The target was UPF0122 protein NE646_08690, from Eubacteriales.

Target sequence: MSKNLEIALLCDFYGELLTEKQRDCIVLYYDQDLSLGEIAENTGITRQGVRDSIKRGEATLLEMEEKLGLCRRYRQMYQGLERITQEAKNISLLNDNYNSSAEIERSVKAILETVKEIGE

Starting minibinder: MSEEAKRRIEELREEKDRRAEEIEAELRKKGKSDMEILWALLWNGFVSKMAIRKVMRRAKEAEEAAAQ

Predicted structure:
């Protein structure tokens, strides 16, 4: 079974909607990179039970993302923050090349601090 | 991990629970749908999770710096 790193991220958003068994199996499989057999040993359930828990958990995660789009919105937010960061750095470079205004540099620093706080 | 980091993590969990109660109460009062409320509660949980990971990451970096 090919491991999809996107599923691990979806679990960050929707994991509370999963049973504890489903969530544990998905975390061990996608975040800890354990095989189905290793998960079965760790959890004390059968390999088939692990596979079924992952399959059902994955279906729930994908369905909720289709309906709610939390992961998509998160990615869009970070893409926007990265663009803002790049534009602020471009402004700083232009300022260094022309007037070296302290006021402009202060504004650039304020923008970058705000982006850092939002990204927390 | 330091006791300061552990205390901060507990504070973040308590803040998440308090915000969840406030979010649900406020949105139900405004007549929002169950799905809209679920969206807000899931977002609240995600924000708390990210804040906790940041505390853990900073605590690990501090331990590594002290070991050098």
């Amino acid at each position: 079974m090919s491991k999809n790193l996107e599923i691990a991220l979806l679990c960050d958003f929707y994991g509370e909607l999963l049973t504890e068994k489903q969530r544990d199996c998905i975390v061990l499989y996608y975040d800890q990179d354990l095989s189905l057999g290793e998960i079965a040993e760790n959890t004390g359930i059968t390999r088939q039970g692990v596979r079924d828990s992952i399959k059902r958990g994955e279906a729930t995660l994908l369905e909720m993302e289709e309906k709610l789009g939390l992961c998509r919105r998160y990615r869009q937010m970070y893409q926007g923050l990265e663009r803002i960061t790049q534009e602020a750095k471009n402004i700083s470079l232009l300022n260094d090349n022309y007037n070296s205004s302290a006021e402009i540099e202060r504004s650039v620093k304020a923008i970058l601090e705000t982006v850092k706080e939002i990204g927390e | 991990m330091s006791e300061e980091a552990k205390r901060r993590i507990e504070e973040l969990r308590e803040e998440k629970d308090r915000r969840a109660e406030e979010i649900e109460a406020e949105l139900r009062k405004k007549g929002k749908s169950d799905m809209e409320i679920l969206w807000a509660l899931l977002w609240n949980g995600f924000v708390s999770k990210m804040a906790i990971r940041k505390v853990m990451r900073r605590a690990k970096e501090a331990e590594e710096a002290a070991a050098q």

All structures and effects on binding described here were predicted by computation, and none was measured at the bench.

## Step 1: Trp39Ala

Trp39Ala, in the binder's second helix, was predicted to boost binding greatly. Tryptophan had lain against target Leu68, Leu70 and Arg73 and hydrogen-bonded to the Leu68 backbone, whereas alanine merely touched Leu68. Meanwhile, binder Trp43 reached target Arg73, and binder Phe46 reached target Leu9. Removing the bulky ring probably let the helix settle more closely. This variant became the reference, the design on which further mutations were made and judged.

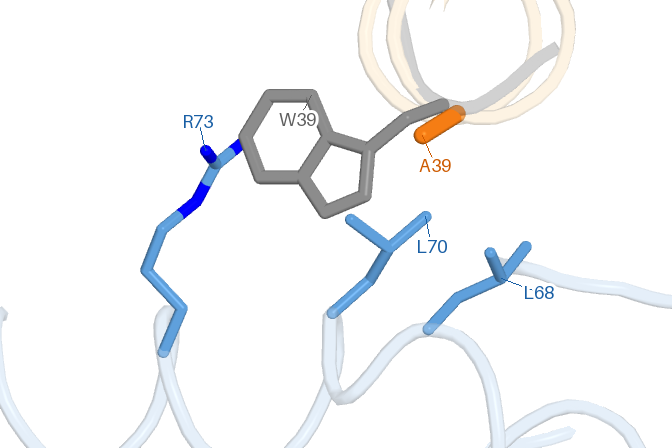
Trp39Ala, with the old side chain gray, the new one orange, and target Leu68, Leu70 and Arg73 blue. Each close-up shows one of several predicted models, with close polar atoms joined by dashes; only those that persist from model to model count as bonds in the text.

## Step 2: Ala39Thr and Leu42Gln

Ala39Thr with Leu42Gln sharply reduced predicted binding. Binder Ala39 had touched target Leu68, and binder Leu42 target Tyr14 and Leu70, but the variant could not be placed reliably. A polar amide may suit that hydrophobic patch poorly, although branched threonine could also have contributed.

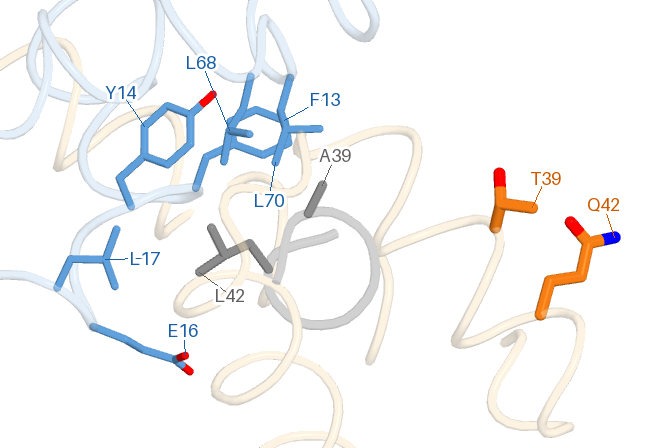
Leu42Gln and Ala39Thr on the earlier design's pose, near target Tyr14, Leu68 and Leu70.

## Step 3: Ala39Phe

The predicted effect of Ala39Phe was strongly negative. Phenylalanine extended beyond target Leu68 to Leu70 and Arg73, as tryptophan had, and binder Trp43 lost its contact with Arg73. A large ring here seemed to gain its contacts at a neighbor's expense.

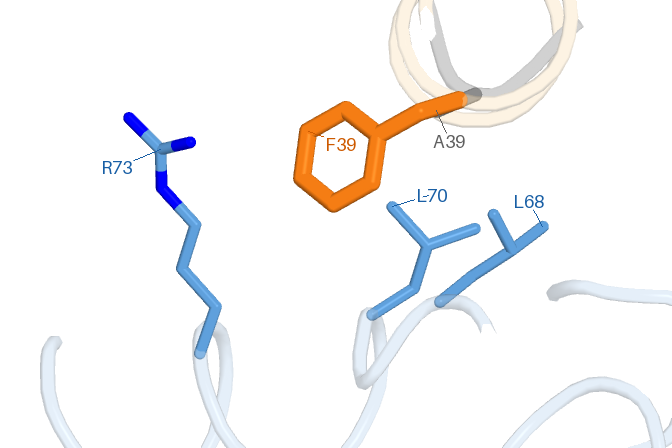
Ala39Phe beside target Leu68, Leu70 and Arg73.

## Step 4: Lys49Ala

Lys49Ala was predicted to diminish binding. Lysine had rested on target Asp12 and donated a hydrogen bond to its backbone. Alanine, short and lacking a side-chain donor, made no lasting contact, and binder Phe46 also lost target Leu9. The lysine probably helped anchor this part of the helix.

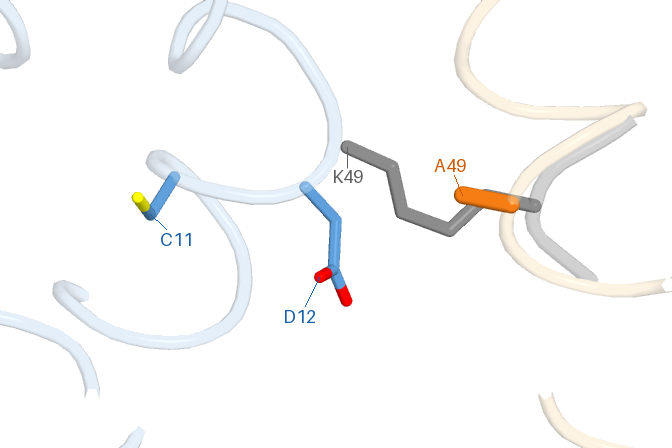
Lys49Ala near target Cys11 and Asp12.

## Step 5: Ala39Asn and Phe46Val

With Ala39Asn and Phe46Val, the design was far less likely to bind, by the model. No dependable complex emerged. Binder Phe46 had spanned target Leu9, Asp12, Phe13 and Tyr74, a space valine was probably too small to fill, while asparagine put a polar group where alanine had met target Leu68. Either could have been responsible.

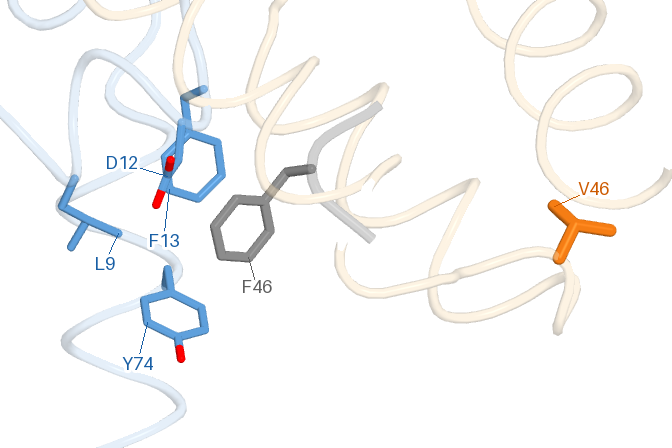
Phe46Val on the earlier design's pose, among target Leu9, Asp12, Phe13 and Tyr74.

## Step 6: Leu38Phe and Phe46Met

Predicted binding fell steeply with Leu38Phe and Phe46Met. Binder Leu38 had only grazed target Leu17 and Met64, whereas phenylalanine pressed against both and Leu68. Methionine kept target Asp12, Phe13 and Tyr74 but lost Leu9, and binder Trp43 parted from target Leu70. A flexible chain may have replaced the flat ring poorly, or the added bulk at 38 may have shifted the helix.

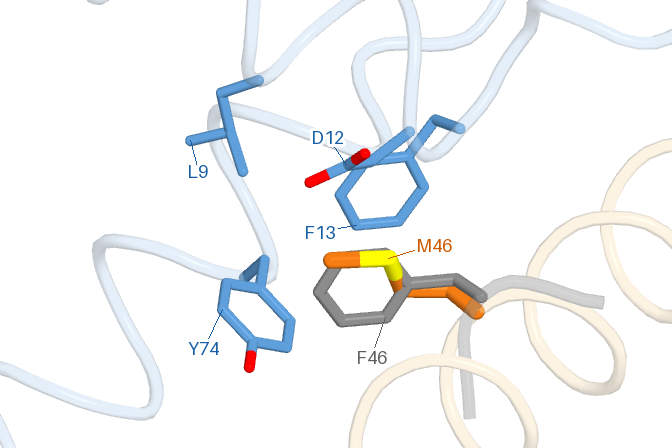
Phe46Met among target Leu9, Asp12, Phe13 and Tyr74.

## Step 7: Leu42Trp and Lys49Glu

Together, Leu42Trp and Lys49Glu had a large negative predicted effect. The binder's placement became uncertain. Tryptophan may have crowded leucine's site at target Tyr14 and Leu70, while glutamate replaced a hydrogen-bond donor with a charge likely to repel target Asp12.

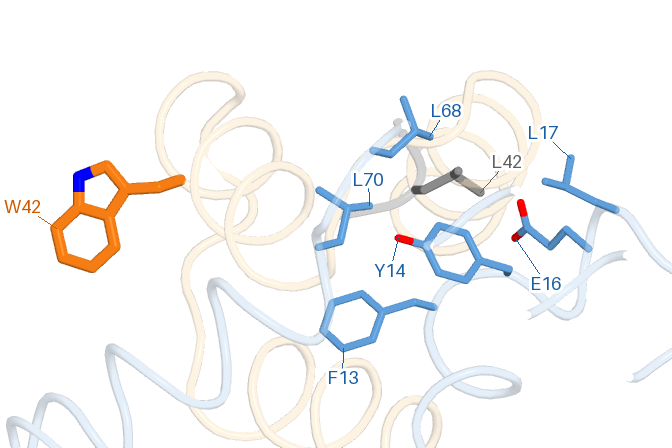
Leu42Trp on the earlier design's pose, near target Phe13, Tyr14, Leu17 and Leu70.

## Step 8: Arg13Lys

Arg13Lys left predicted binding essentially unchanged. Neither residue, on the binder's first helix, steadily touched the target, and the positive charge was preserved. Binder Phe46 lost target Leu9, suggesting that this contact alone mattered little. The mutation was not kept.

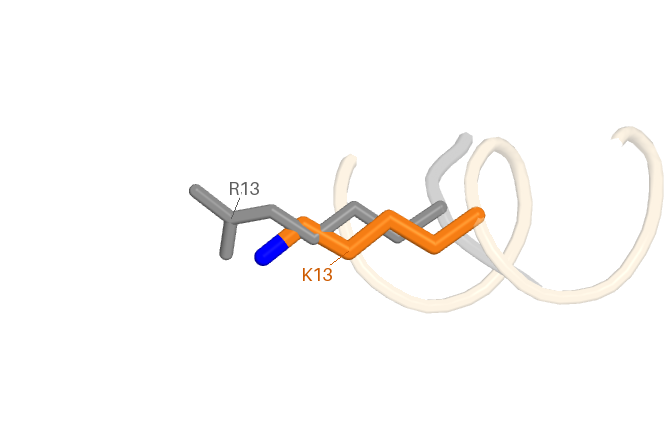
Arg13Lys, with no target residue close enough to draw.

## Step 9: Ala20Gly and Val47Phe

Predicted binding improved with Ala20Gly and Val47Phe. Binder Val47 had made no steady contact, but phenylalanine reached target Tyr74 and Met77, extending the hydrophobic interface. Position 20, in the binder's first helix, had no lasting contact before or after. The new ring was thus the likelier cause, though it was not tested alone. Both mutations were carried into the new reference.

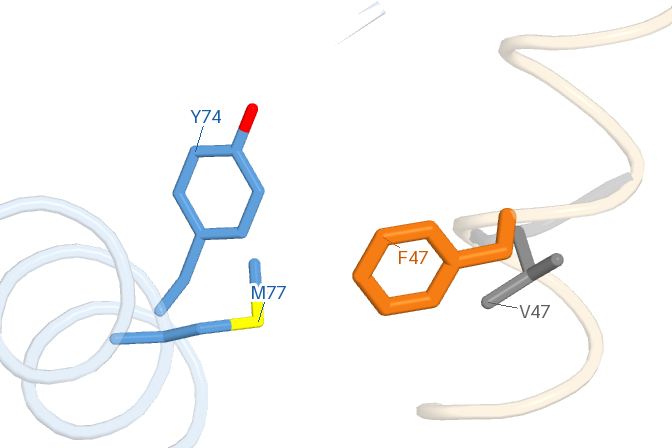
Val47Phe beside target Tyr74 and Met77.

## Step 10: Leu42Phe and Lys49Arg

Leu42Phe with Lys49Arg was predicted to diminish binding greatly. In this reference, binder Leu42 lay against target Tyr14, Glu16 and Leu70, and binder Lys49 bonded to the backbone of target Asp12. The variant yielded no trustworthy arrangement despite conserving hydrophobicity and charge, suggesting that shape mattered at one or both sites.

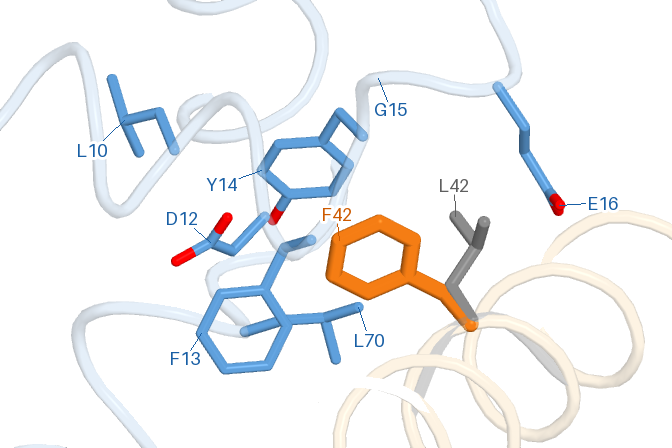
Leu42Phe on the earlier design's pose, near target Phe13, Tyr14, Glu16 and Leu70.

## Step 11: Lys49Tyr and Lys54Asn

Lys49Tyr and Lys54Asn made binding much less likely, by the model. Tyrosine still touched target Asp12 but lacked lysine's backbone hydrogen bond, and asparagine gave up the salt bridge from binder Lys54 to target Glu120. Removing positive charges opposite acidic residues plausibly explained the loss.

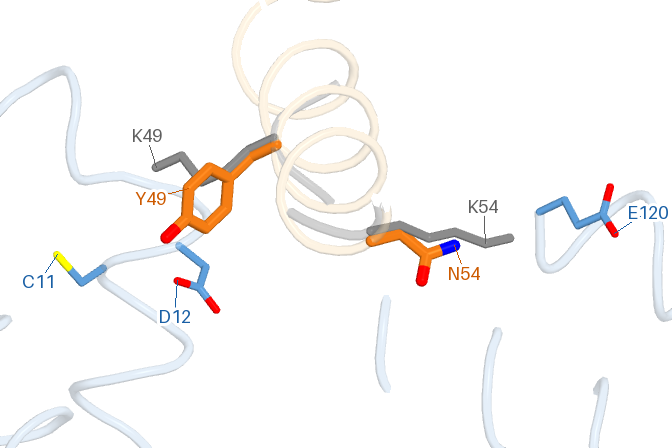
Lys49Tyr and Lys54Asn with target Cys11, Asp12 and Glu120.

## Step 12: Trp43Met and Met50Lys

For Trp43Met with Met50Lys, predicted binding was heavily reduced. Binder Trp43 had covered target Phe13, Leu70, Arg73 and Tyr74, and binder Met50 had leaned on target Asp12. Although lysine might have paired with that acid, the model found no convincing complex. Loss of the broad indole ring was a plausible cause, but the two effects were not separated.

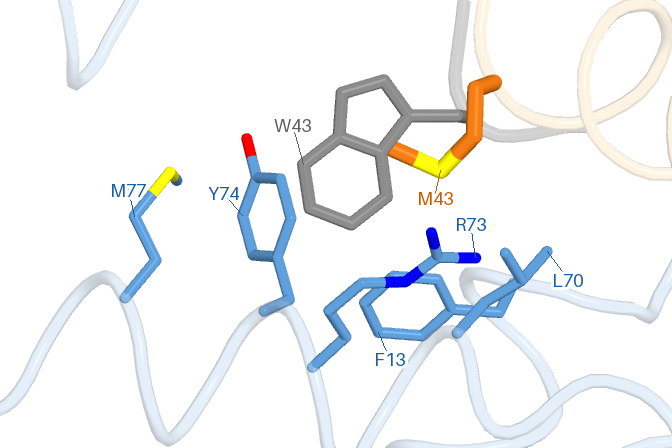
Trp43Met among target Phe13, Leu70, Arg73, Tyr74 and Met77.

## Step 13: Leu42Gln and Phe46Asp

The predicted effect of Leu42Gln with Phe46Asp was severely negative. Both mutations put polar groups into the largely hydrophobic center, where the old side chains had met target residues including Phe13, Tyr14 and Leu70, and no reliable binding mode remained. Burying such groups is costly, and the new aspartate may also have repelled target Asp12.

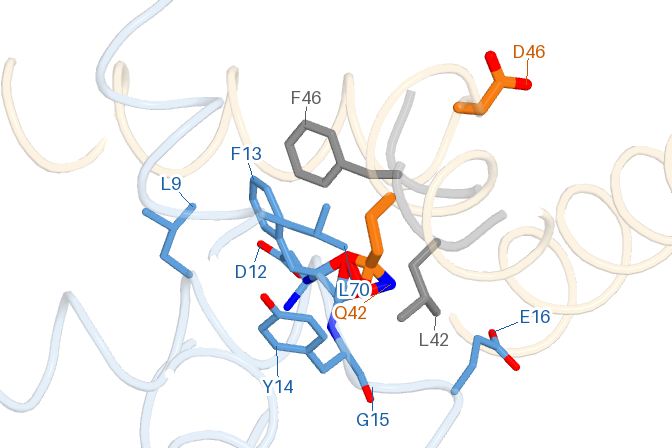
Leu42Gln and Phe46Asp near target Leu9, Asp12, Phe13, Tyr14, Glu16 and Leu70.

## Step 14: Arg7Lys and Asp34Pro

Arg7Lys and Asp34Pro had a roughly neutral predicted effect. Neither binder position engaged the target steadily, before or after. Proline often disrupts helices, but was perhaps tolerated because position 34 lay near the start of the second helix. The reference stayed as it was.

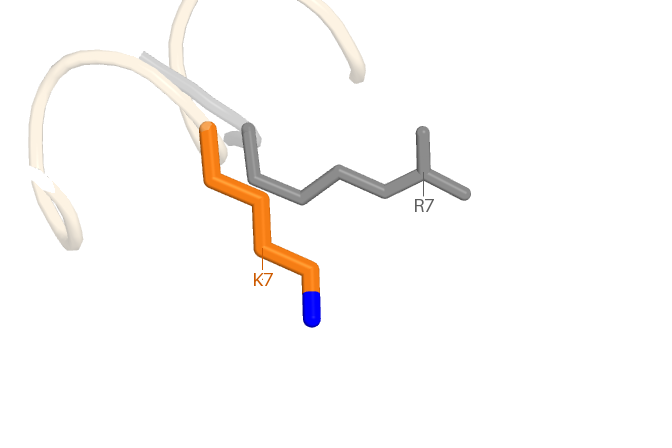
Arg7Lys, with no target residue near enough to show.

## Step 15: Phe47Tyr and Lys49Leu

Predicted binding dropped sharply with Phe47Tyr and Lys49Leu. The variant could not be positioned with confidence. Leucine had no way to reproduce lysine's hydrogen bond to target Asp12, and tyrosine added a hydroxyl to the ring that had met target Tyr74 and Met77. Either change, or both, may have hurt.

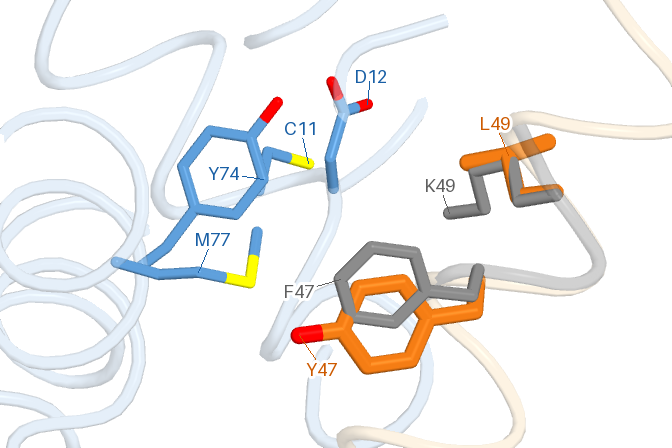
Lys49Leu and Phe47Tyr on the earlier design's pose, with target Cys11, Asp12, Tyr74 and Met77.

## Step 16: Trp43Ser

Trp43Ser was predicted to diminish binding drastically. Small, polar serine replaced the ring that had bridged target Phe13, Leu70, Arg73 and Tyr74, and the complex was no longer well defined. Because this mutation came alone, it pointed directly to binder Trp43 as an anchor.

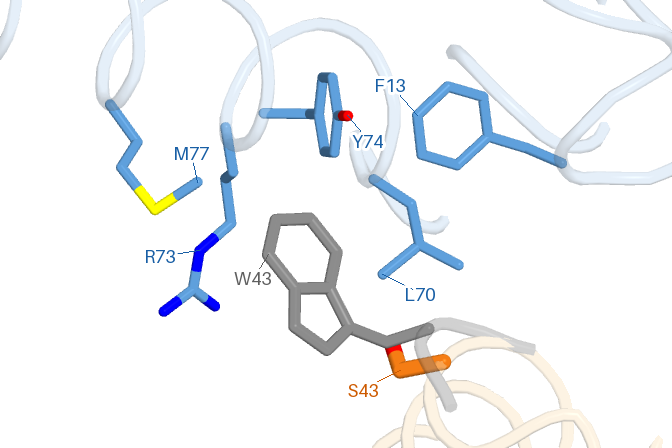
Trp43Ser among target Phe13, Leu70, Arg73, Tyr74 and Met77.

## Step 17: Met35Trp and Ala39Phe

Met35Trp with Ala39Phe left the design far less likely to bind, by the model. Tryptophan kept methionine's contacts with target Lys67 and Leu68 and added Met64. Phenylalanine again reached past target Leu68 to Leu70 and Arg73, and binder Leu38 gained target Leu68. These gains did not explain the result, which nevertheless matched the earlier penalties for a ring at 39.

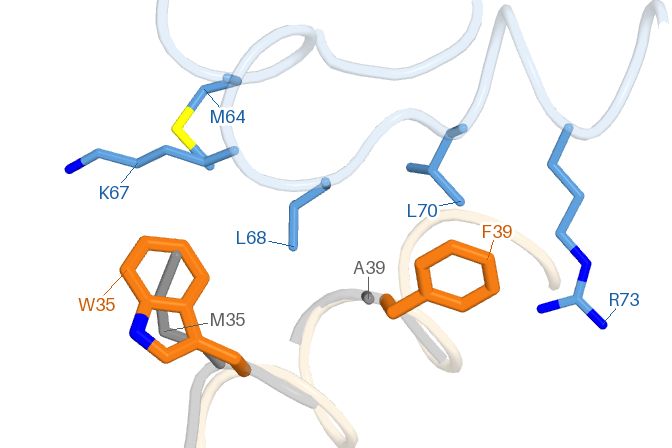
Met35Trp and Ala39Phe near target Met64, Lys67, Leu68, Leu70 and Arg73.

## The final design

The best design was the reference from step 9, which carried Ala20Gly, Trp39Ala and Val47Phe. Its interface was modelled with confidence, and its predicted binding was far better than that of the start.

Final sequence: MSEEAKRRIEELREEKDRRGEEIEAELRKKGKSDMEILAALLWNGFFSKMAIRKVMRRAKEAEEAAAQ

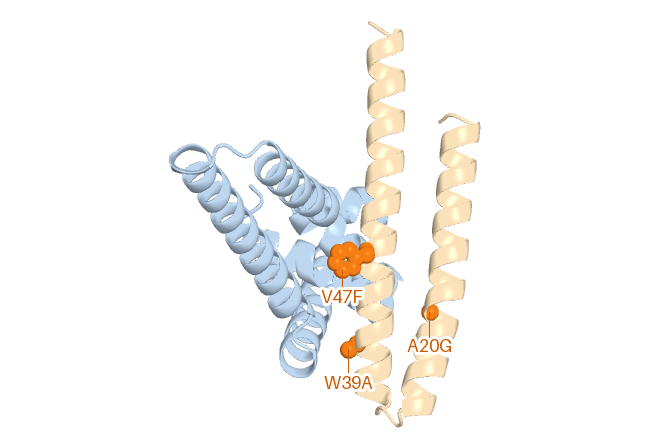
The final complex, with the target pale blue, the binder pale orange, and side chains that differ from the start as orange spheres.

The predictions favored a binder helix with a hydrophobic center: a medium-sized aliphatic Leu42 against target Tyr14 and Leu70, and aromatic Trp43 and Phe46 against target Phe13 and Tyr74. Binder Phe47 appeared to extend this patch to target Met77. Near target Leu68, small Ala39 was preferred, with binder Met35 alongside. At the other end, the favored design met acids with positive side chains. Binder Lys49 hydrogen-bonded to the backbone of target Asp12, while binder Arg53 (never varied) and Lys54 (never varied alone) formed salt bridges with target Asp12 and Glu120, respectively.

The predictions most clearly disfavored a large ring at binder position 39 and the truncation of Trp43 or Lys49. Paired mutations also argued, less directly, against polar or aromatic residues at 42, nonaromatic residues at 46, and every other replacement tried at 49.